Student: How does a nanobody grip a site where exposed phenylalanines and other greasy side chains lie among serines, asparagines and backbone groups that need hydrogen-bond partners? The target is an IPT/TIG domain-containing protein from an unclassified Okeania.

Target sequence: MMIKYQNKCILSVKKADNLMNVYLNADSGEANGTLFGYSTNGLGAAPPNATVDLVPALQGVGGSGKLSIIGANFSGGGSMEVEIVTDGTSHQVVNENLGVFTSKMWSVDIQKN

Starting nanobody: QVQLVESGGGLVQAGGSLTLSCVASGRTDSVSSYGWFRQAPGKEREFVAAIIVKSGSTNYADSVKGRFTISRDDAKNTVYLQMNSLKPEETAVYYCAALIVELPPGRLILKVYWGQGTQVTVSS

A model of the two together, with the target as the first chain:
Amino acid sequence: MMIKYQNKCILSVKKADNLMNVYLNADSGEANGTLFGYSTNGLGAAPPNATVDLVPALQGVGGSGKLSIIGANFSGGGSMEVEIVTDGTSHQVVNENLGVFTSKMWSVDIQKN
Amino acid sequence: QVQLVESGGGLVQAGGSLTLSCVASGRTDSVSSYGWFRQAPGKEREFVAAIIVKSGSTNYADSVKGRFTISRDDAKNTVYLQMNSLKPEETAVYYCAALIVELPPGRLILKVYWGQGTQVTVSS
Repeated sequence: MMIKYQNKCILSVKKADNLMNVYLNADSGEANGTLFGYSTNGLGAAPPNATVDLVPALQGVGGSGKLSIIGANFSGGGSMEVEIVTDGTSHQVVNENLGVFTSKMWSVDIQKN
Repeated sequence: QVQLVESGGGLVQAGGSLTLSCVASGRTDSVSSYGWFRQAPGKEREFVAAIIVKSGSTNYADSVKGRFTISRDDAKNTVYLQMNSLKPEETAVYYCAALIVELPPGRLILKVYWGQGTQVTVSS
């Protein structure tokens, strides 16, 4: 999946049960730090409906990169829902339920116009 | 590495009760969650119940809510499944599972360890 942006690029994590981590990789392949981390395993983590402005991290890697979204289900439920909001457009990039004791990775290429 | 040994399976009449046990050994201090799964002949293995070690939070498949209870005795490294009001369609091999979660930089690794299973047969 390829998403293009001009001025606005916002990660919107609507559901993450039980864990979701988001990373940005540069085109060189080196991993950046975690842009978003969440777990519902009972340690006081806030519910999803979190947003992260991706532009500062994207600027740090030259404006374009690969976003890696990793979700995991430790017990039950397993609902995962993520959108990326760009200049007037919302892109659904994750909407599914994971099986118990499973994980998945979703990749999104983000490119500056 | 985690080893899991289930016991307590057997033959029971419909409407009856049974308690399954799963004794864990090895790197049990690293286990994040324990679960029970079941597999009937010719069917896929399905989730029954899970317990998160750290919080004690439990989850159940809709088909067993209110009738089955998962619990854990930390001192004995044992996970239990209490099954009440059993139905013939719950005839299956029941498996204990342990989940270890590893979070290396930029990665997430799930390691799932399975027992060999215990047969539960519910006669009508």

Tutor: It has to cover the greasy parts without stranding the polar ones. Here the binder's CDR3 lies over target strands carrying L19, I70, A72 and F101, while CDR1 and CDR2 meet loops carrying N41, F74 and S75. Numbering runs sequentially along each chain, without an antibody scheme. All structures and binding changes come from structure prediction, and none is measured. Each variant is compared with the template, the best design so far.

Student: What happens with V101->W and V112->M in the binder's CDR3?

Tutor: Predicted binding is much weaker. In the template, binder V101 rests against target F74, and V112 against target F101. The variant has no reliable pose. The larger side chains may crowd those rings, but neither edit can be singled out.

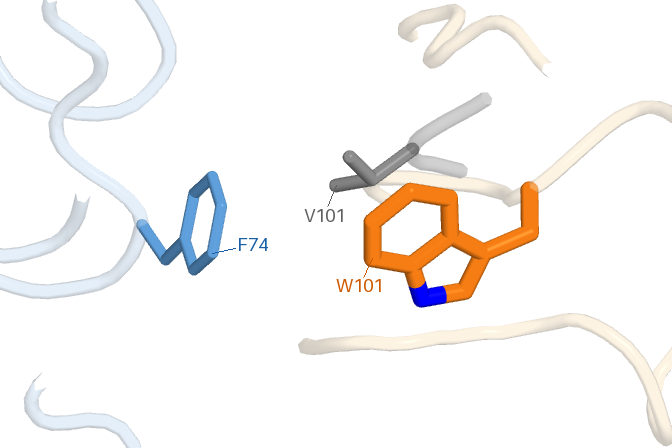
V101->W near target F74, overlaid on the template's pose, with the old side chain gray, the new one orange and target residues blue. Each close-up shows one of several predicted models, with close polar atoms joined by dashes; only those that persist from model to model count as bonds in the text.

Student: And K54->M in CDR2 with A97->W in CDR3?

Tutor: This variant is predicted to bind far more weakly. Binder K54 has no consistent target contact, whereas little A97 sits against target F101. Tryptophan may not fit there, though without a dependable pose that is an inference.

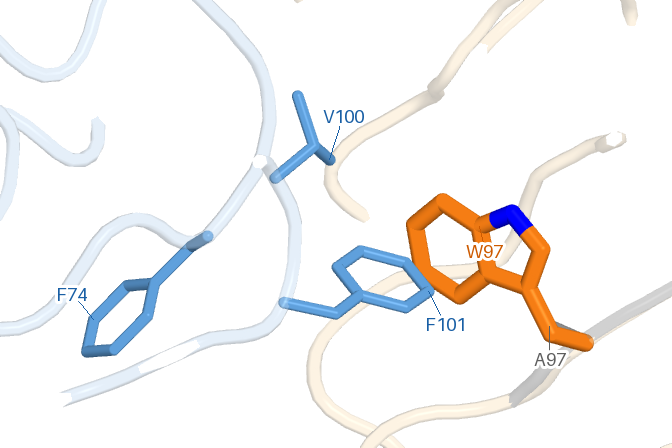
A97->W overlaid on the template's pose, near target F74, V100 and F101.

Student: What about S33->A in CDR1?

Tutor: Predicted affinity decreases. Binder S33 touches target F101 and hydrogen-bonds to the backbone of F74. Alanine keeps the contact but lacks the hydroxyl for that bond. CDR2 also loses contacts with target N41, and new hydrogen bonds elsewhere apparently do not compensate.

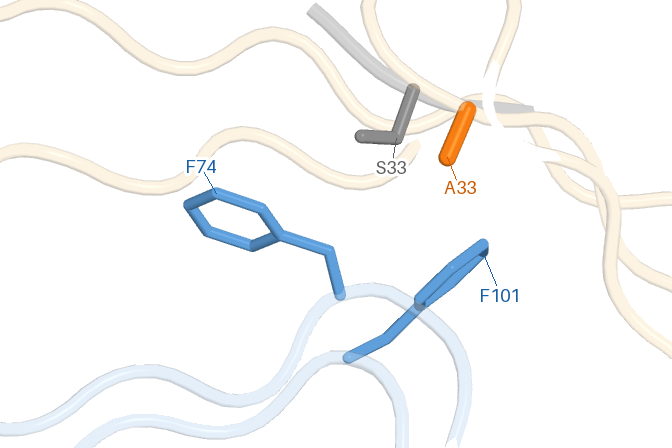
S33->A beside target F74 and F101.

Student: Suppose S33->W comes with R107->H in CDR3?

Tutor: Predicted binding is far weaker, and no convincing pose emerges. Binder R107 only grazes target Y23 and I70, while S33 lies close against F74 and F101. I suspect the bulky tryptophan, but the pair does not isolate it.

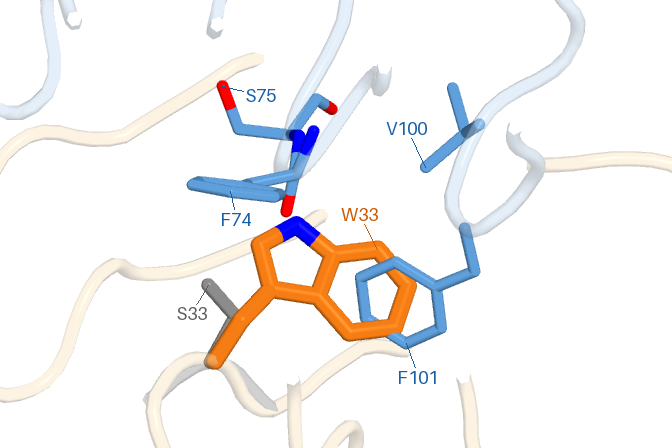
S33->W overlaid on the template's pose, near target F74, S75, V100 and F101.

Student: What does K54->M do alone?

Tutor: Predicted affinity is essentially unchanged, so the template stays. Neither lysine nor methionine makes a lasting target contact, and losing the contact between binder I52 and target N41 has little apparent cost. This points to A97->W as the trouble in the earlier pair.

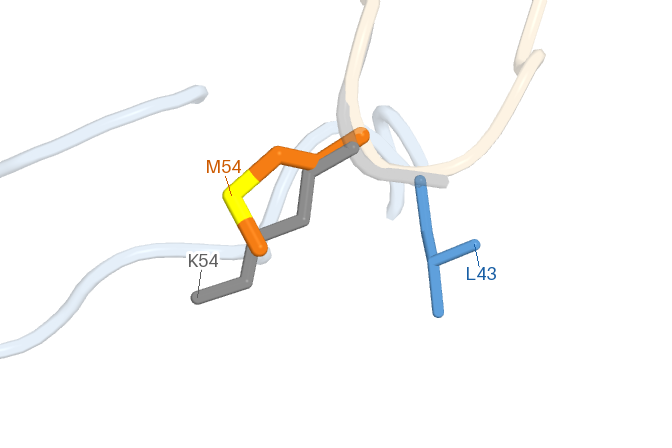
K54->M with target L43.

Student: How about S33->R with L108->R in CDR3?

Tutor: Predicted affinity decreases sharply, leaving no trustworthy pose. Binder L108 normally covers target L19, I70 and A72, a hydrophobic patch that may suit a charged group poorly. Arginine at 33 also replaces a compact hydrogen-bonding residue with a long one. Either edit could be responsible.

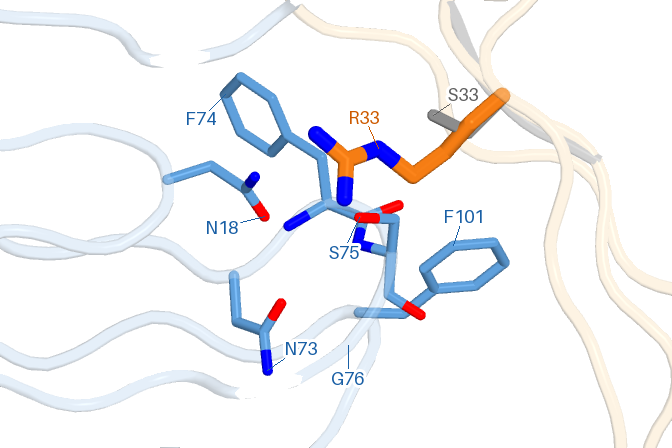
S33->R overlaid on the template's pose, near target N73, F74, S75 and F101.

Student: And K54->S with L110->D in CDR3?

Tutor: The pair is predicted to bind more weakly. Binder L110 lies against target A72, T102 and S103; aspartate touches only S103, but hydrogen-bonds to it. Position 54 still makes no steady contact. Binder L108 loses target L19 and A72, although more residues reach F74. The cost cannot yet be assigned to either edit.

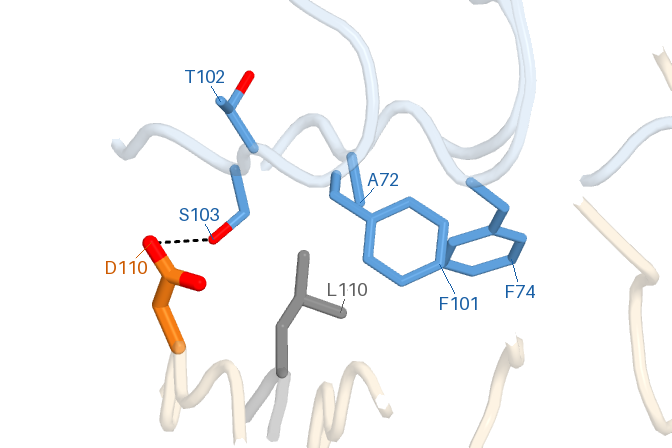
L110->D near target A72, F101, T102 and S103.

Student: What if two CDR3 leucines become aromatic, L99->F and L110->F?

Tutor: Predicted binding is weaker. Binder F99 keeps leucine's contacts with target F74 and F101 and adds A72. F110 reaches L19 and I70 but gives up T102, while binder L108 loses A72. The rings may compete with their neighbours for the same surface, so touching more need not mean fitting better.

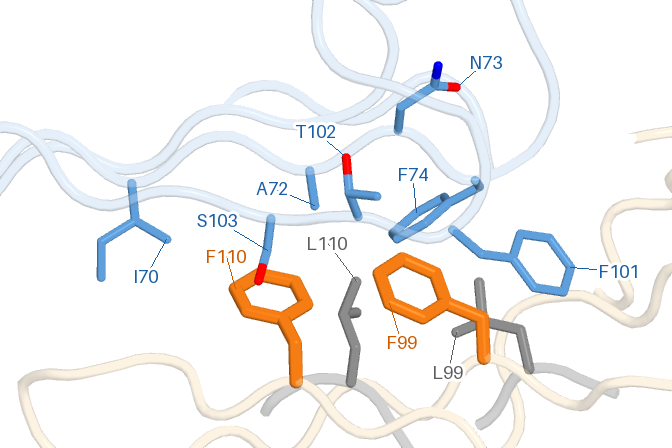
L99->F and L110->F among target I70, A72, F74, F101 and S103.

Student: How does L99->M fare?

Tutor: Predicted affinity decreases. Methionine touches the same target rings as leucine, F74 and F101, so its own contacts do not explain the result. Elsewhere, CDR2 loses its hold on target N41 and binder L108 leaves A72. Perhaps the more flexible side chain seats the binder differently.

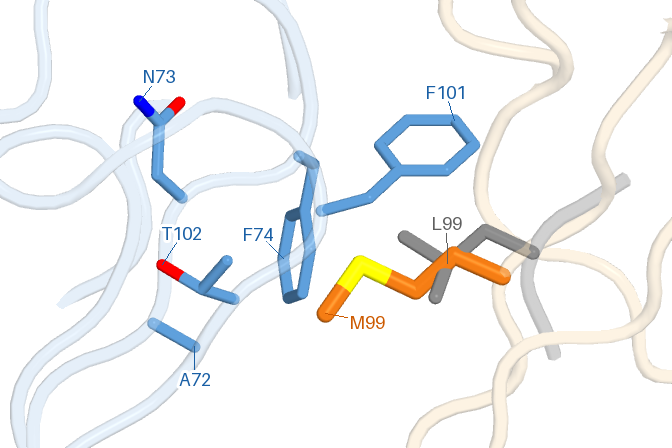
L99->M near target A72, F74, F101 and T102.

Student: And L110->D by itself?

Tutor: Predicted binding is stronger, and this becomes the template. Aspartate gives up leucine's contacts with target A72 and T102 but hydrogen-bonds to both the side chain and backbone of S103. A carboxylate can accept from a hydroxyl and a backbone NH, which plausibly suits this spot. The pose shifts, bringing binder S32 and S33 against target F74, though S33 loses its hydrogen bond.

The earlier pair differed only by K54->S, so that edit appears costly alongside aspartate, for reasons its contacts do not reveal.

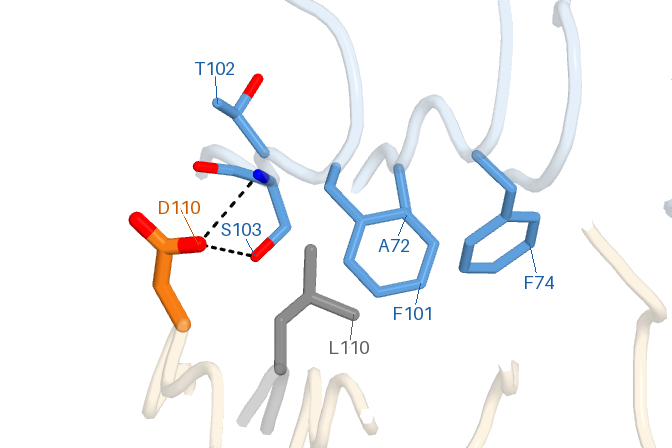
L110->D beside target A72, T102 and S103.

Student: With D110 in place, what about N59->Q in CDR2 and L99->S?

Tutor: The variant is predicted to bind much more weakly and has no reliable pose. Binder N59 hydrogen-bonds to target S75, and glutamine's extra length could upset that geometry. Serine at 99 would leave much less cover for target F74 and F101. The two effects cannot be separated.

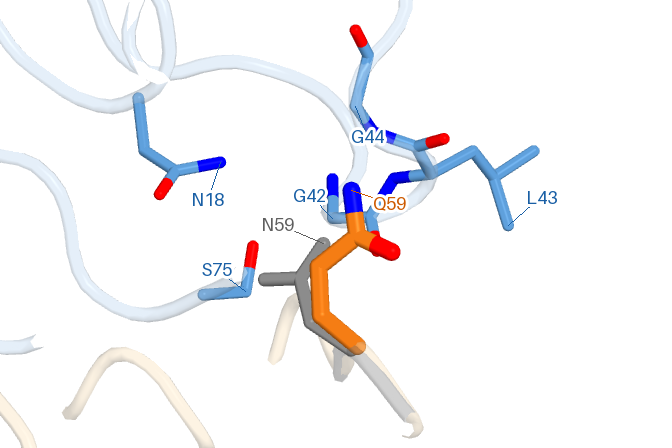
N59->Q overlaid on the template's pose, near target N18, L43 and S75.

Student: What comes of Y34->W in CDR1 with L99->Y?

Tutor: Predicted affinity increases, and both edits join the template. Binder position 34 only brushes target F101, before and after. Y99 keeps the contacts with F74 and F101, adds T102, and hydrogen-bonds to the backbone of T102 and S103. The pose shifts again: binder S33 regains its bond to target F74, and A50 meets S75 and F101, while binder E102 loses bonds to N21 and Y23.

Tyrosine offers a ring for the phenylalanines and a hydroxyl for the strand. That makes it the likelier contributor, though W34 may also matter.

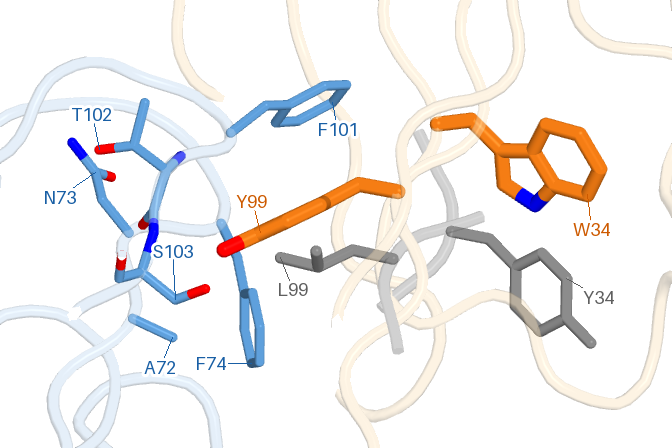
L99->Y and Y34->W, with target F74, F101, T102 and S103.

Student: What does L108->E do on this template?

Tutor: Predicted binding is weaker. Binder L108 now lies against target I70, S103 and K104, whereas glutamate holds no steady contact, even with that lysine available. Neighbouring CDR3 residues pick up I70 and Y23, but apparently cannot replace the leucine's nonpolar packing.

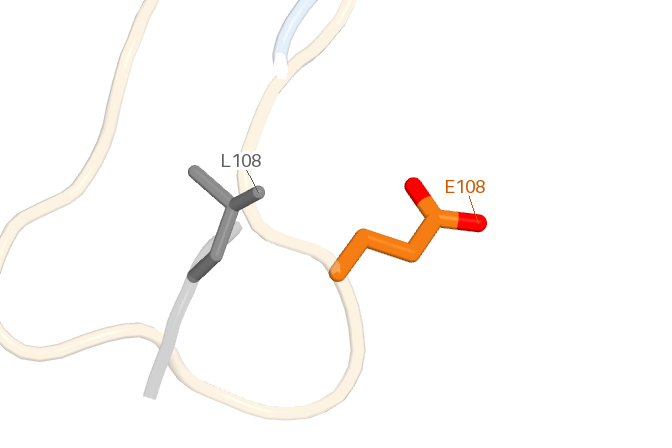
L108->E, with the old binder overlaid on the new pose and no target residue close enough to draw.

Student: And P105->I with L108->K, both in CDR3?

Tutor: Predicted affinity decreases. Lysine keeps leucine's contacts and adds a hydrogen bond to target S103. Position 105 goes from skimming target Y23 to skimming A31, and binder N59 loses its bond to the S75 backbone. Removing proline could loosen the loop, or lysine's charge could be unwelcome beside target K104; the contacts do not settle it.

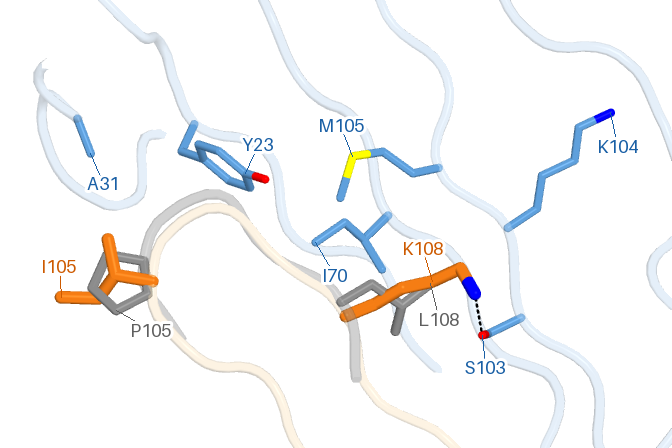
P105->I and L108->K near target Y23, A31, I70, S103 and K104.

Student: How about Y99->L with D110->E?

Tutor: Predicted binding is far weaker. Leucine still touches target F74 and F101, but loses T102 and both backbone hydrogen bonds. Glutamate keeps a bond to S103 and adds contact with T102. Losing tyrosine's bonds is a plausible cause, although the longer acid may fit less well too.

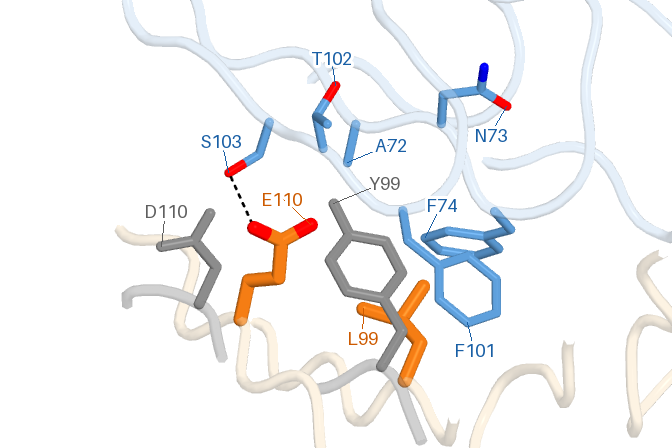
Y99->L and D110->E beside target F74, F101, T102 and S103.

Student: What about S55->K and N59->Y in CDR2?

Tutor: This pair is predicted to bind more weakly. Binder S55 and N59 hydrogen-bond to the backbone of target N41 and S75, respectively. Their replacements touch the same residues but make neither bond. Short polar side chains seem better placed for these loops, though each edit's share is unknown.

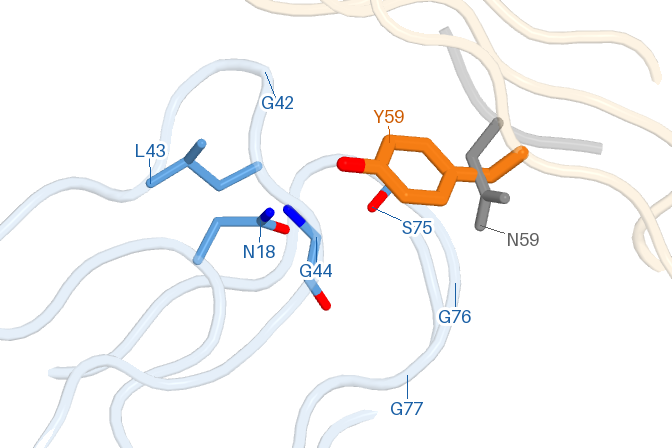
N59->Y near target N18, L43, S75 and G76.

Student: And Y99->V alone?

Tutor: Predicted affinity decreases greatly, with no dependable pose. Valine has neither the reach nor the hydroxyl that lets tyrosine span target F74, F101 and the T102 and S103 backbone. This single edit shows how heavily the modelled interface depends on position 99.

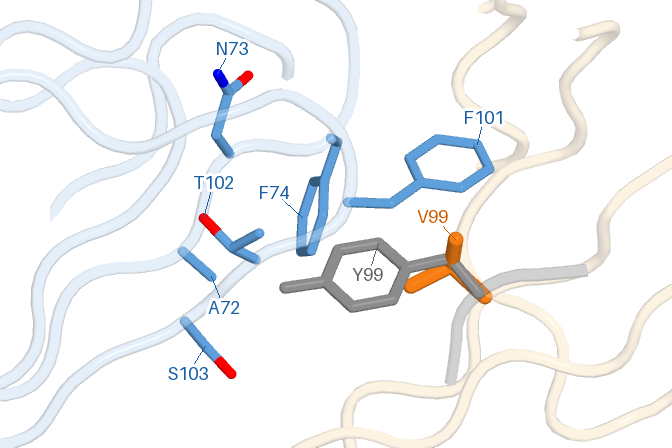
Y99->V overlaid on the template's pose, near target F74, F101, T102 and S103.

Student: Which design is best overall?

Tutor: The template carrying Y34->W, L99->Y and L110->D. It is predicted to bind far more tightly than the starting nanobody, and its modelled interface is moderately confident.

Final sequence: QVQLVESGGGLVQAGGSLTLSCVASGRTDSVSSWGWFRQAPGKEREFVAAIIVKSGSTNYADSVKGRFTISRDDAKNTVYLQMNSLKPEETAVYYCAAYIVELPPGRLIDKVYWGQGTQVTVSS

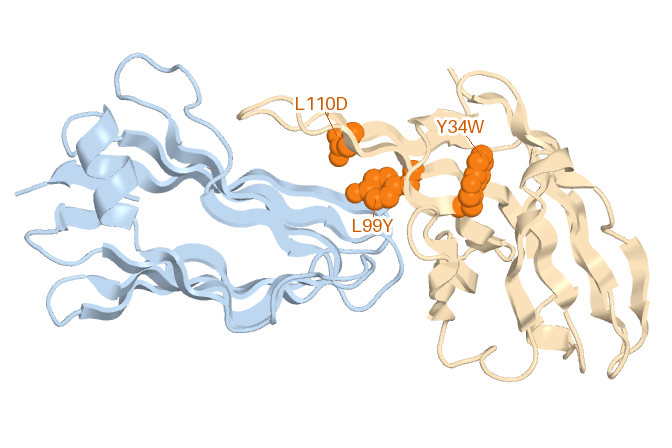
The whole final complex, with the target pale blue, the binder pale orange and side chains that differ from the start as orange spheres.

Student: So what does this target want from a binder?

Tutor: The predictions favor hydrophobic cover for target F74 and F101, joined to hydrogen bonds along T102 and S103. Binder Y99 supplies both, and D110 adds a short acidic partner for S103. Around the target's rings, they favor keeping binder A97, V101 and V112 compact and nonpolar, with leucine at 108 against target I70. Small polar residues at binder 33, 55 and 59 suit the backbone of target F74, N41 and S75. W34 comes along, but its own contribution is unknown.

They disfavor shrinking Y99, removing the hydroxyl of S33, or putting glutamate at 108. Bulky residues beside the phenylalanines and positive charge at 108 also look risky, though that evidence comes from paired edits. Extra contacts alone do not ensure stronger predicted binding; what seems to count is a side chain whose length and chemistry match the target groups it meets.